# Designing a minibinder against a HicB family protein

Our target is a protein of a HicB family toxin-antitoxin system from Micrococcales.

Here is its sequence: MAEQVKYTVTVTREGRWWVGVVAGVSGAATETSRLADLEIEVRDLLAGLTDQDDDAFELQWDLSAVVGTDGQTMWEAFVAEREALDAARQRFEADRLATLRALASAGVSVRDSAALVDLSHQRVAQLLHT

And here is our starting minibinder, 85 residues long: SEREEEIKEGLEEFEELEDTLKEAIELLGIIDERIGELGKQLLAHLKEMFKEKFGKDPKRQKKQLERLLKFVRKFKERIKERAKE

In silico complex, binder last:
Amino acid sequence: MAEQVKYTVTVTREGRWWVGVVAGVSGAATETSRLADLEIEVRDLLAGLTDQDDDAFELQWDLSAVVGTDGQTMWEAFVAEREALDAARQRFEADRLATLRALASAGVSVRDSAALVDLSHQRVAQLLHT
Amino acid sequence: SEREEEIKEGLEEFEELEDTLKEAIELLGIIDERIGELGKQLLAHLKEMFKEKFGKDPKRQKKQLERLLKFVRKFKERIKERAKE
């Protein structure tokens, strides 16, 4: 049994419309004038047709008919790079908090800890214990 | 009584969905016979799904019907727009 259902959405451009067609689900096709709206509309339609919550499945976007295979590859690499950047930011914030906790355990004041991590002492107090 | 009201509302919504989709299928048949046949297949699927699942969880089925009705209304409007062009 699949732990998370995945659907591939093939995207085409038809005049002013972005068209999404879901592979393997009869009647699961819709269109929007703006690409940003297409995911919302596909997700709602697919949830209704398959009787699932709209966050119970993953969508894989195949843009190759619009941007070509090379464009698809470049776009997927960009998305992966953006996700890595977001993860790095989260790790930095977690590392900063861990550092502040270690400083507090070592007896370093909030004021001195703030100087060491380049934050206000109010922000350090917020992060440690509100 | 609360369950009975939810069932009545769901039946009314499904009837509206069915009527709206039938109108869209007629318009599609004029524009492109293959797309009209796909619409008929979708209607048959929705009837089967509704028949199988509706009595088990009326609140959930009402929510899913509202999603489908939104889509079918939008779809019908797109067909009308294409017929003008």
């Amino acid at each position: 049994m699949a732990e998370q259902v995945k659907y591939t959405v093939t995207v085409t451009r038809e005049g002013r419309w972005w068209v999404g067609v879901v592979a393997g689900v009869s009647g699961a096709a819709t269109e929007t004038s703006r690409l940003a709206d297409l995911e919302i509309e596909v997700r709602d339609l697919l949830a209704g047709l398959t009787d699932q919550d709209d966050d119970a499945f993953e969508l894989q976007w195949d843009l190759s008919a619009v941007v070509g295979t090379d464009g698809q590859t470049m776009w997927e690499a960009f998305v992966a790079e953006r996700e890595a950047l977001d993860a790095a930011r989260q790790r930095f914030e977690a590392d900063r908090l861990a550092t502040l906790r270690a400083l507090a355990s070592a007896g370093v004041s909030v004021r001195d800890s703030a100087a060491l991590v380049d934050l206000s002492h109010q922000r350090v107090a917020q992060l440690l214990h509100t | 009584s609360e369950r009975e009201e939810e069932i009545k509302e769901g039946l009314e919504e499904f009837e509206e969905l069915e009527d709206t989709l039938k109108e869209a299928i007629e318009l599609l048949g004029i524009i492109d016979e293959r797309i009209g046949e796909l619409g008929k297949q979708l209607l048959a699927h929705l009837k089967e799904m509704f028949k199988e699942k509706f009595g088990k969880d009326p609140k959930r089925q009402k929510k899913q019907l509202e999603r489908l009705l939104k889509f079918v209304r939008k779809f019908k409007e797109r067909i009308k727009e294409r017929a003008k062009e």

The site combines strands, carrying target residues Glu14, Trp17 and Ala29 through Thr32, with a helix that presents Glu41, Asp44, Leu45, Gly48 and Leu49. An acidic loop follows, with Asp51, Asp53 and Asp54. Picture a nonpolar patch bordered by negative charge, which the binder meets mainly through its third helix.

All the structures and binding outcomes we discuss come from computation, and none has been measured.

## Trial 1: L42R

We begin with L42R, in the binder's second helix, and it ranks worse than the starting design. Leu42 only grazes the target's Ser26, Gly27 and Leu49, yet with arginine there is no reliable predicted pose. A long, charged side chain may be hard to accommodate beside Leu49. We keep leucine.

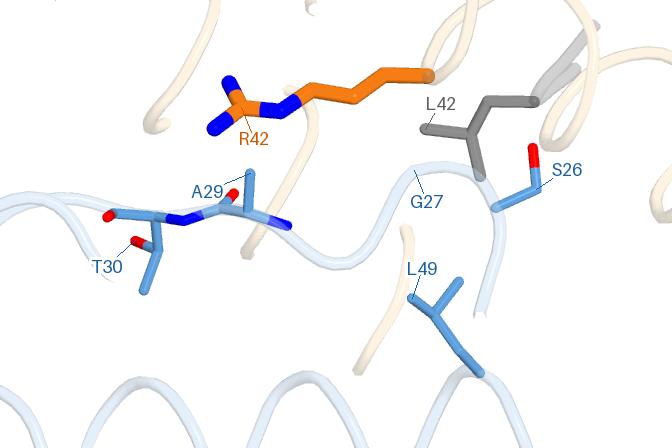
L42R is overlaid on the earlier pose, with the old side chain gray, the new one orange, and target residues including Ser26, Gly27 and Leu49 blue. In every panel, a dashed line is a polar contact in that particular model; the text follows the consensus of the predictions, so the two can differ.

## Trial 2: F71L

With F71L, in the third helix, predicted affinity falls. Phe71 rests against the target's Thr30 and Leu45, spanning strand and helix, while the leucine variant cannot be placed with confidence. Leucine is also nonpolar, but perhaps too small to fill that space. Phe71 stays.

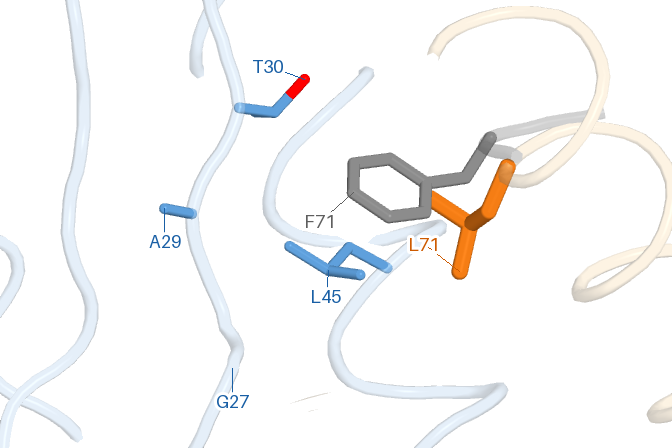
F71L is shown with target residues Gly27, Ala29, Thr30 and Leu45.

## Trial 3: R78Y

Farther along that helix, R78Y ranks worse. Arg78 lies against the target's Trp17 and forms a salt bridge with Glu31. Tyrosine leaves the binding mode uncertain, plausibly because a neutral ring cannot replace the charge pairing, so we retain arginine.

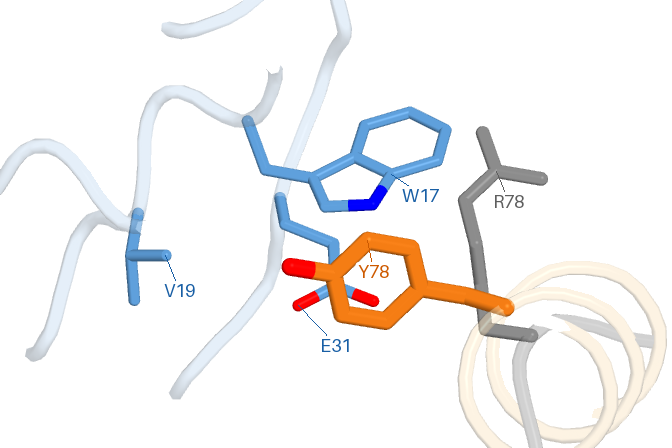
R78Y is overlaid on the earlier pose beside target residues Trp17, Val19 and Glu31.

## Trial 4: K70R

The mutation K70R leaves predicted affinity about the same. Either side chain reaches from the third helix to form a salt bridge with the target's Asp44, which suggests that either positive group serves. Nearby, binder Arg67 gains packing against Asp44, while binder Gln64 loses its hydrogen bond to the target's Ala47 backbone. We continue with lysine.

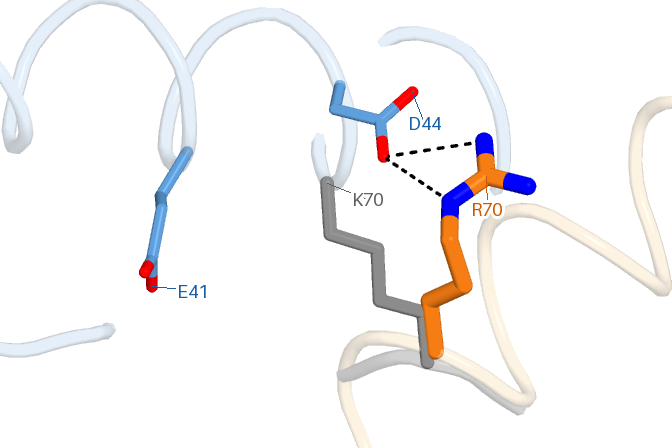
K70R appears with target residues Glu41 and Asp44.

## Trial 5: L68R

Next comes L68R, which ranks worse. Leu68, midway along the third helix, covers the target's Gly48 and Leu49. Arginine yields no dependable pose, probably because it pushes a charge onto a nonpolar surface. We set it aside.

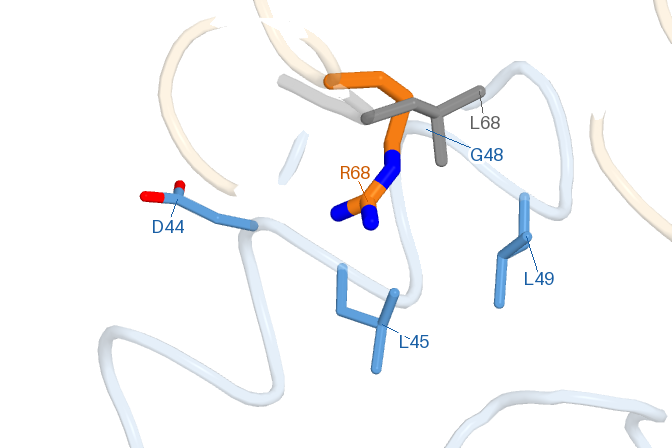
L68R is shown among target residues Asp44, Leu45, Gly48 and Leu49.

## Trial 6: R60E

Predicted affinity falls with R60E. Early in the third helix, Arg60 forms salt bridges with the target's Asp51 and Asp53 and a hydrogen bond to the Asp51 backbone. The glutamate variant has no clear placement, as we might expect if the acidic loop repels it. Arg60 remains.

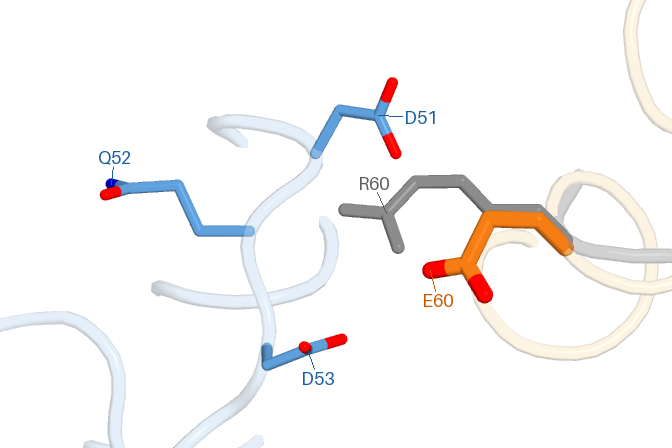
R60E is overlaid on the earlier pose near target residues Asp51, Gln52 and Asp53.

## Trial 7: R78V

R78V ranks worse than the starting design and is dropped. Where Arg78 reaches the target's Trp17 and Glu31, valine leaves the pose unresolved. Valine and tyrosine differ greatly in shape, so their shared lack of positive charge is a reasonable explanation.

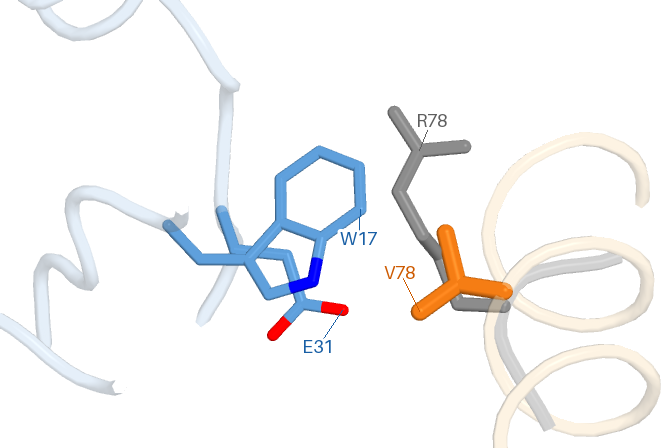
R78V is overlaid on the earlier pose beside target residues Trp17 and Glu31.

## Trial 8: R67E

When we make R67E, predicted affinity falls. From the third helix, Arg67 leans on the target's Ala47 and pairs with Asp54. Glutamate would bring like charges together, which may be why no trustworthy pose emerges. The starting sequence is still the best design so far.

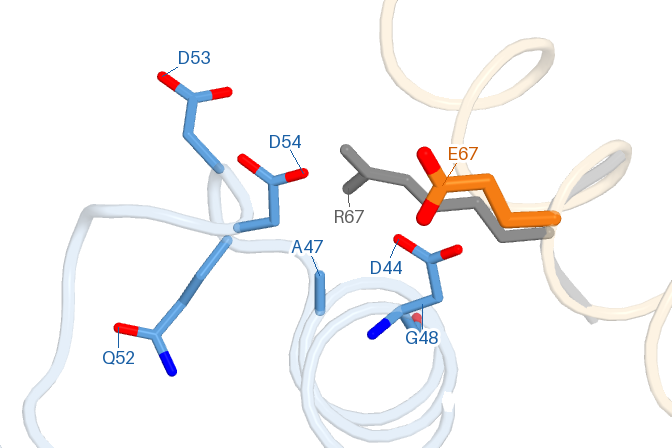
R67E is overlaid on the earlier pose with target residues including Asp44, Ala47 and Asp54.

## Trial 9: L68I

L68I ranks far better. Isoleucine touches the target's Gly48 and Leu49 just as leucine does, but the whole binder shifts. Its Arg34 now forms a salt bridge with target Glu14, and its Leu38 settles against target Ala29.

There are apparent costs. Binder Asp32 comes close to the like-charged Glu14, binder Lys53 loses its salt bridge to target Asp51, and binder Arg60 lets go of target Asp53 and the Asp51 backbone. Isoleucine branches nearer the backbone than leucine, which may favor this new seating, although its own contacts do not explain so large a gain. We carry L68I forward.

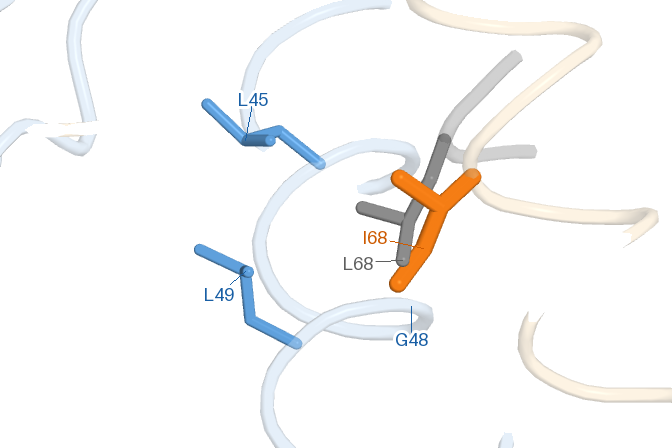
L68I is shown with target residues Leu45, Gly48 and Leu49.

## Trial 10: F71Y

Against this new best design so far, F71Y ranks far worse. Phe71 now nestles among the target's Thr30, Glu41, Asp44 and Leu45, and adding a hydroxyl leaves no convincing pose. That group may lack room, or be costly to bury. We keep phenylalanine.

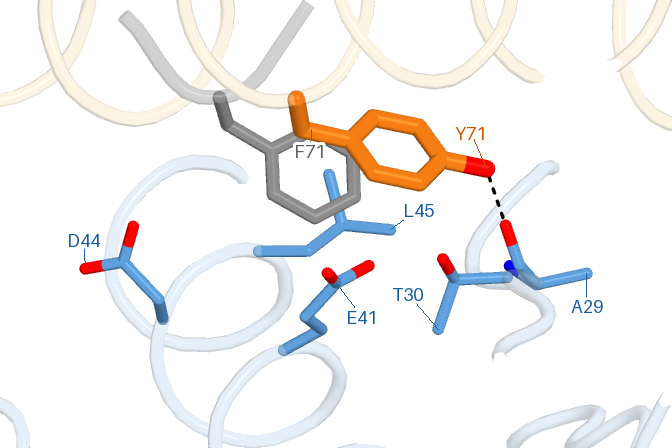
F71Y appears among target residues including Thr30, Glu41, Asp44 and Leu45.

## Trial 11: R67E

We try R67E with Ile68 in place, and predicted affinity falls sharply. Here Arg67 lies over the target's Ala47 and Gly48, donating hydrogen bonds to the backbone of Ala47 and Gln52. A charged glutamate side chain cannot donate those bonds and is probably repelled by the acidic surroundings. Its pose is again uncertain, and Arg67 stays.

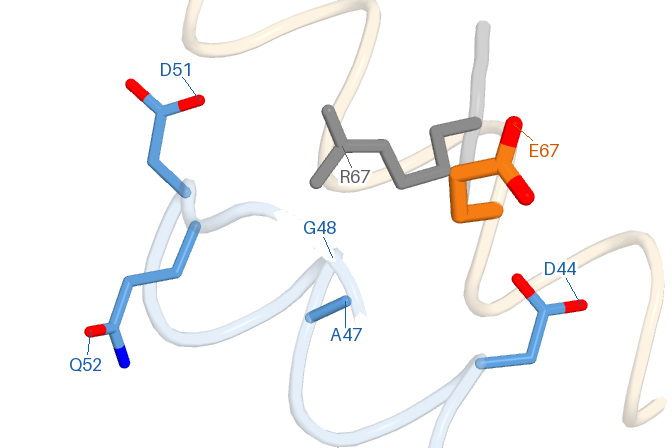
R67E is overlaid on the earlier pose near target residues including Ala47, Gly48 and Gln52.

## Trial 12: F71M

F71M ranks far worse. Phe71's packing against the target's Thr30, Glu41, Asp44 and Leu45 gives way to an ill-defined complex. Taken with leucine and tyrosine, flexible methionine suggests that this spot prefers a flat, wholly nonpolar ring, which we retain.

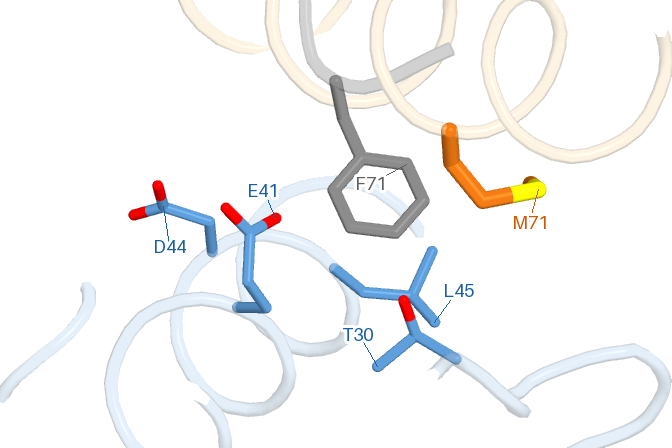
F71M is shown with target residues Thr30, Glu41, Asp44 and Leu45.

## Trial 13: I68Q

With I68Q, predicted affinity falls steeply. Ile68 sits on the target's Gly48 and Leu49, whereas the glutamine variant finds no reliable placement. As with arginine, a polar group seems poorly matched to this patch. Isoleucine remains.

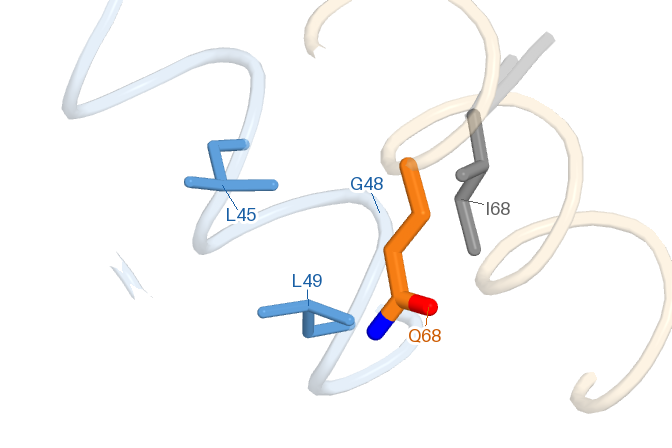
I68Q is overlaid on the earlier pose beside target residues Leu45, Gly48 and Leu49.

## Trial 14: D32K

D32K, in a binder loop, ranks far worse. Asp32 sits near the target's Glu14, so reversing its charge looks attractive, but lysine hardly reaches that residue. Elsewhere, binder Phe71 loses contact with target Asp44, and binder Lys74 loses its salt bridge to target Glu41. Binder Arg78 trades packing against Glu41 for the target's Trp17. These distant changes may matter, since the local contact does not explain the result. We keep Asp32.

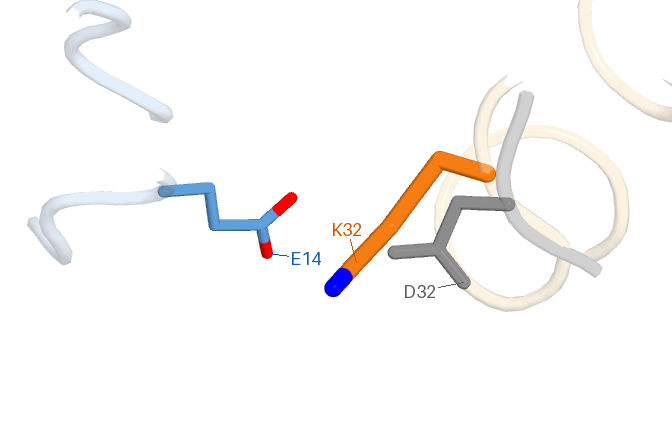
D32K appears beside target residue Glu14.

## Trial 15: I35R

Predicted affinity rises with I35R, in the second helix. Ile35 simply rests against the target's Glu14. Arginine instead lies along the target's Ala29, donates a hydrogen bond to its backbone and forms a salt bridge with Glu31. A long side chain with a positive tip appears to suit this acidic strand.

Binder Glu81 also gains contact with target Trp17, and binder Asp32 no longer crowds target Glu14. I35R joins L68I in the best design so far.

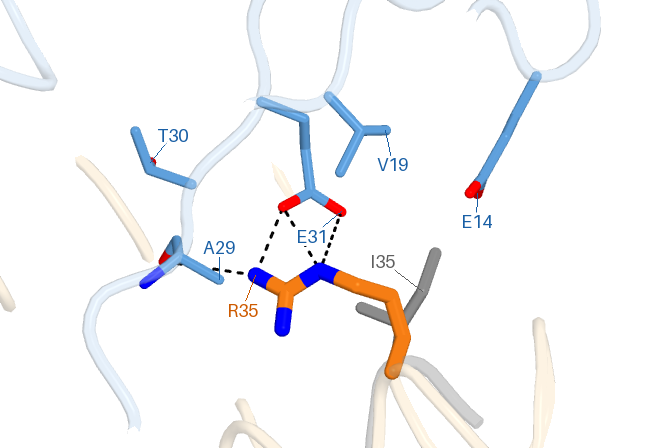
I35R is shown with target residues including Glu14, Ala29 and Glu31.

## Trial 16: I68T

On that background, I68T ranks far worse. Ile68 presses against the target's Gly48, while threonine leaves the pose in doubt. Threonine shares isoleucine's branching but is smaller and polar, so branching alone seems insufficient. We stay with isoleucine.

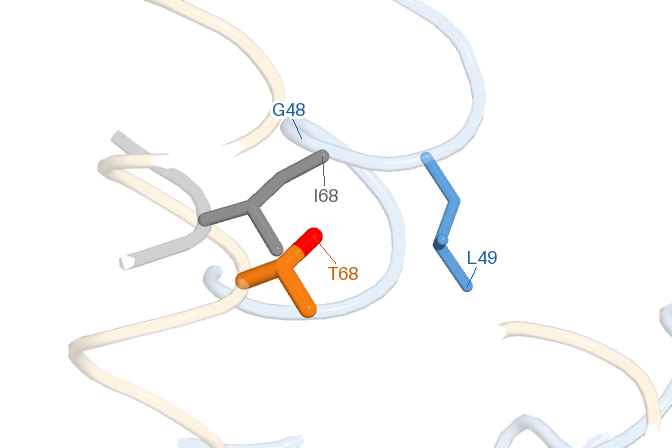
I68T is overlaid on the earlier pose beside target residues Gly48 and Leu49.

## Trial 17: R60L

R60L brings a large fall in predicted affinity. Arg60 forms a salt bridge with the target's Asp51, but leucine makes no consistent contact with the target. Both reversing and removing this charge rank worse, suggesting that the attraction itself matters. Arg60 is retained.

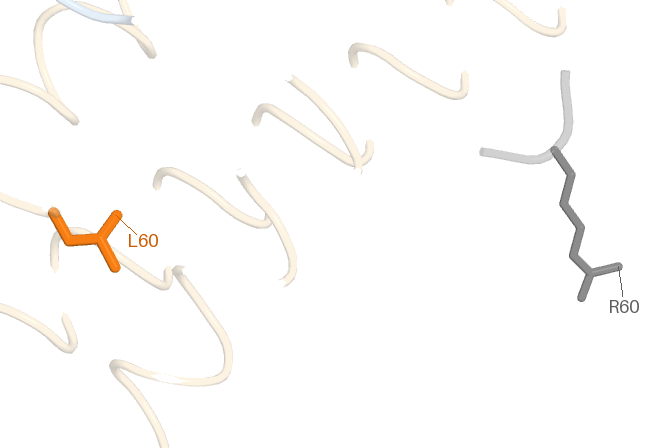
R60L is shown with the old binder overlaid on the new pose and no target residue near enough to draw.

## The design with I35R and L68I

The overall best design carries I35R and L68I. It ranks far better than the start, and its interface is predicted with confidence.

Here is its sequence: SEREEEIKEGLEEFEELEDTLKEAIELLGIIDERRGELGKQLLAHLKEMFKEKFGKDPKRQKKQLERILKFVRKFKERIKERAKE

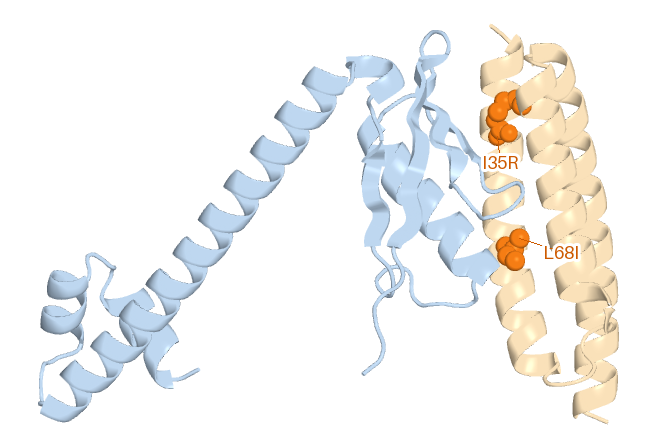
The whole complex shows the target in pale blue and the binder in pale orange, with the I35R and L68I side chains as orange spheres.

So what does this target want? At the center, the predictions favor nonpolar side chains of particular shapes: binder Ile68 over target Gly48, and binder Phe71 against target Thr30 and Leu45. The binder's Leu42, His45, Leu46 and Met49 add packing around target Leu49, although only position 42 is tested here.

Around that center, they favor long, positive side chains. Binder Arg35 pairs with target Glu31, binder Arg60 with target Asp51, and binder Arg78 with target Glu41, while binder Arg67 bonds to the target's Gln52 backbone. At binder position 70, lysine and arginine rank alike in the starting design.

The predictions argue against arginine at binder position 42, polar or charged residues at 68, and leucine, methionine or tyrosine at 71. They also disfavor giving up the positive charge at 60, 67 or 78. And as D32K shows, they do not reward positive charge everywhere: it seems to help where the side chain can reach a partner without unsettling the rest of the interface.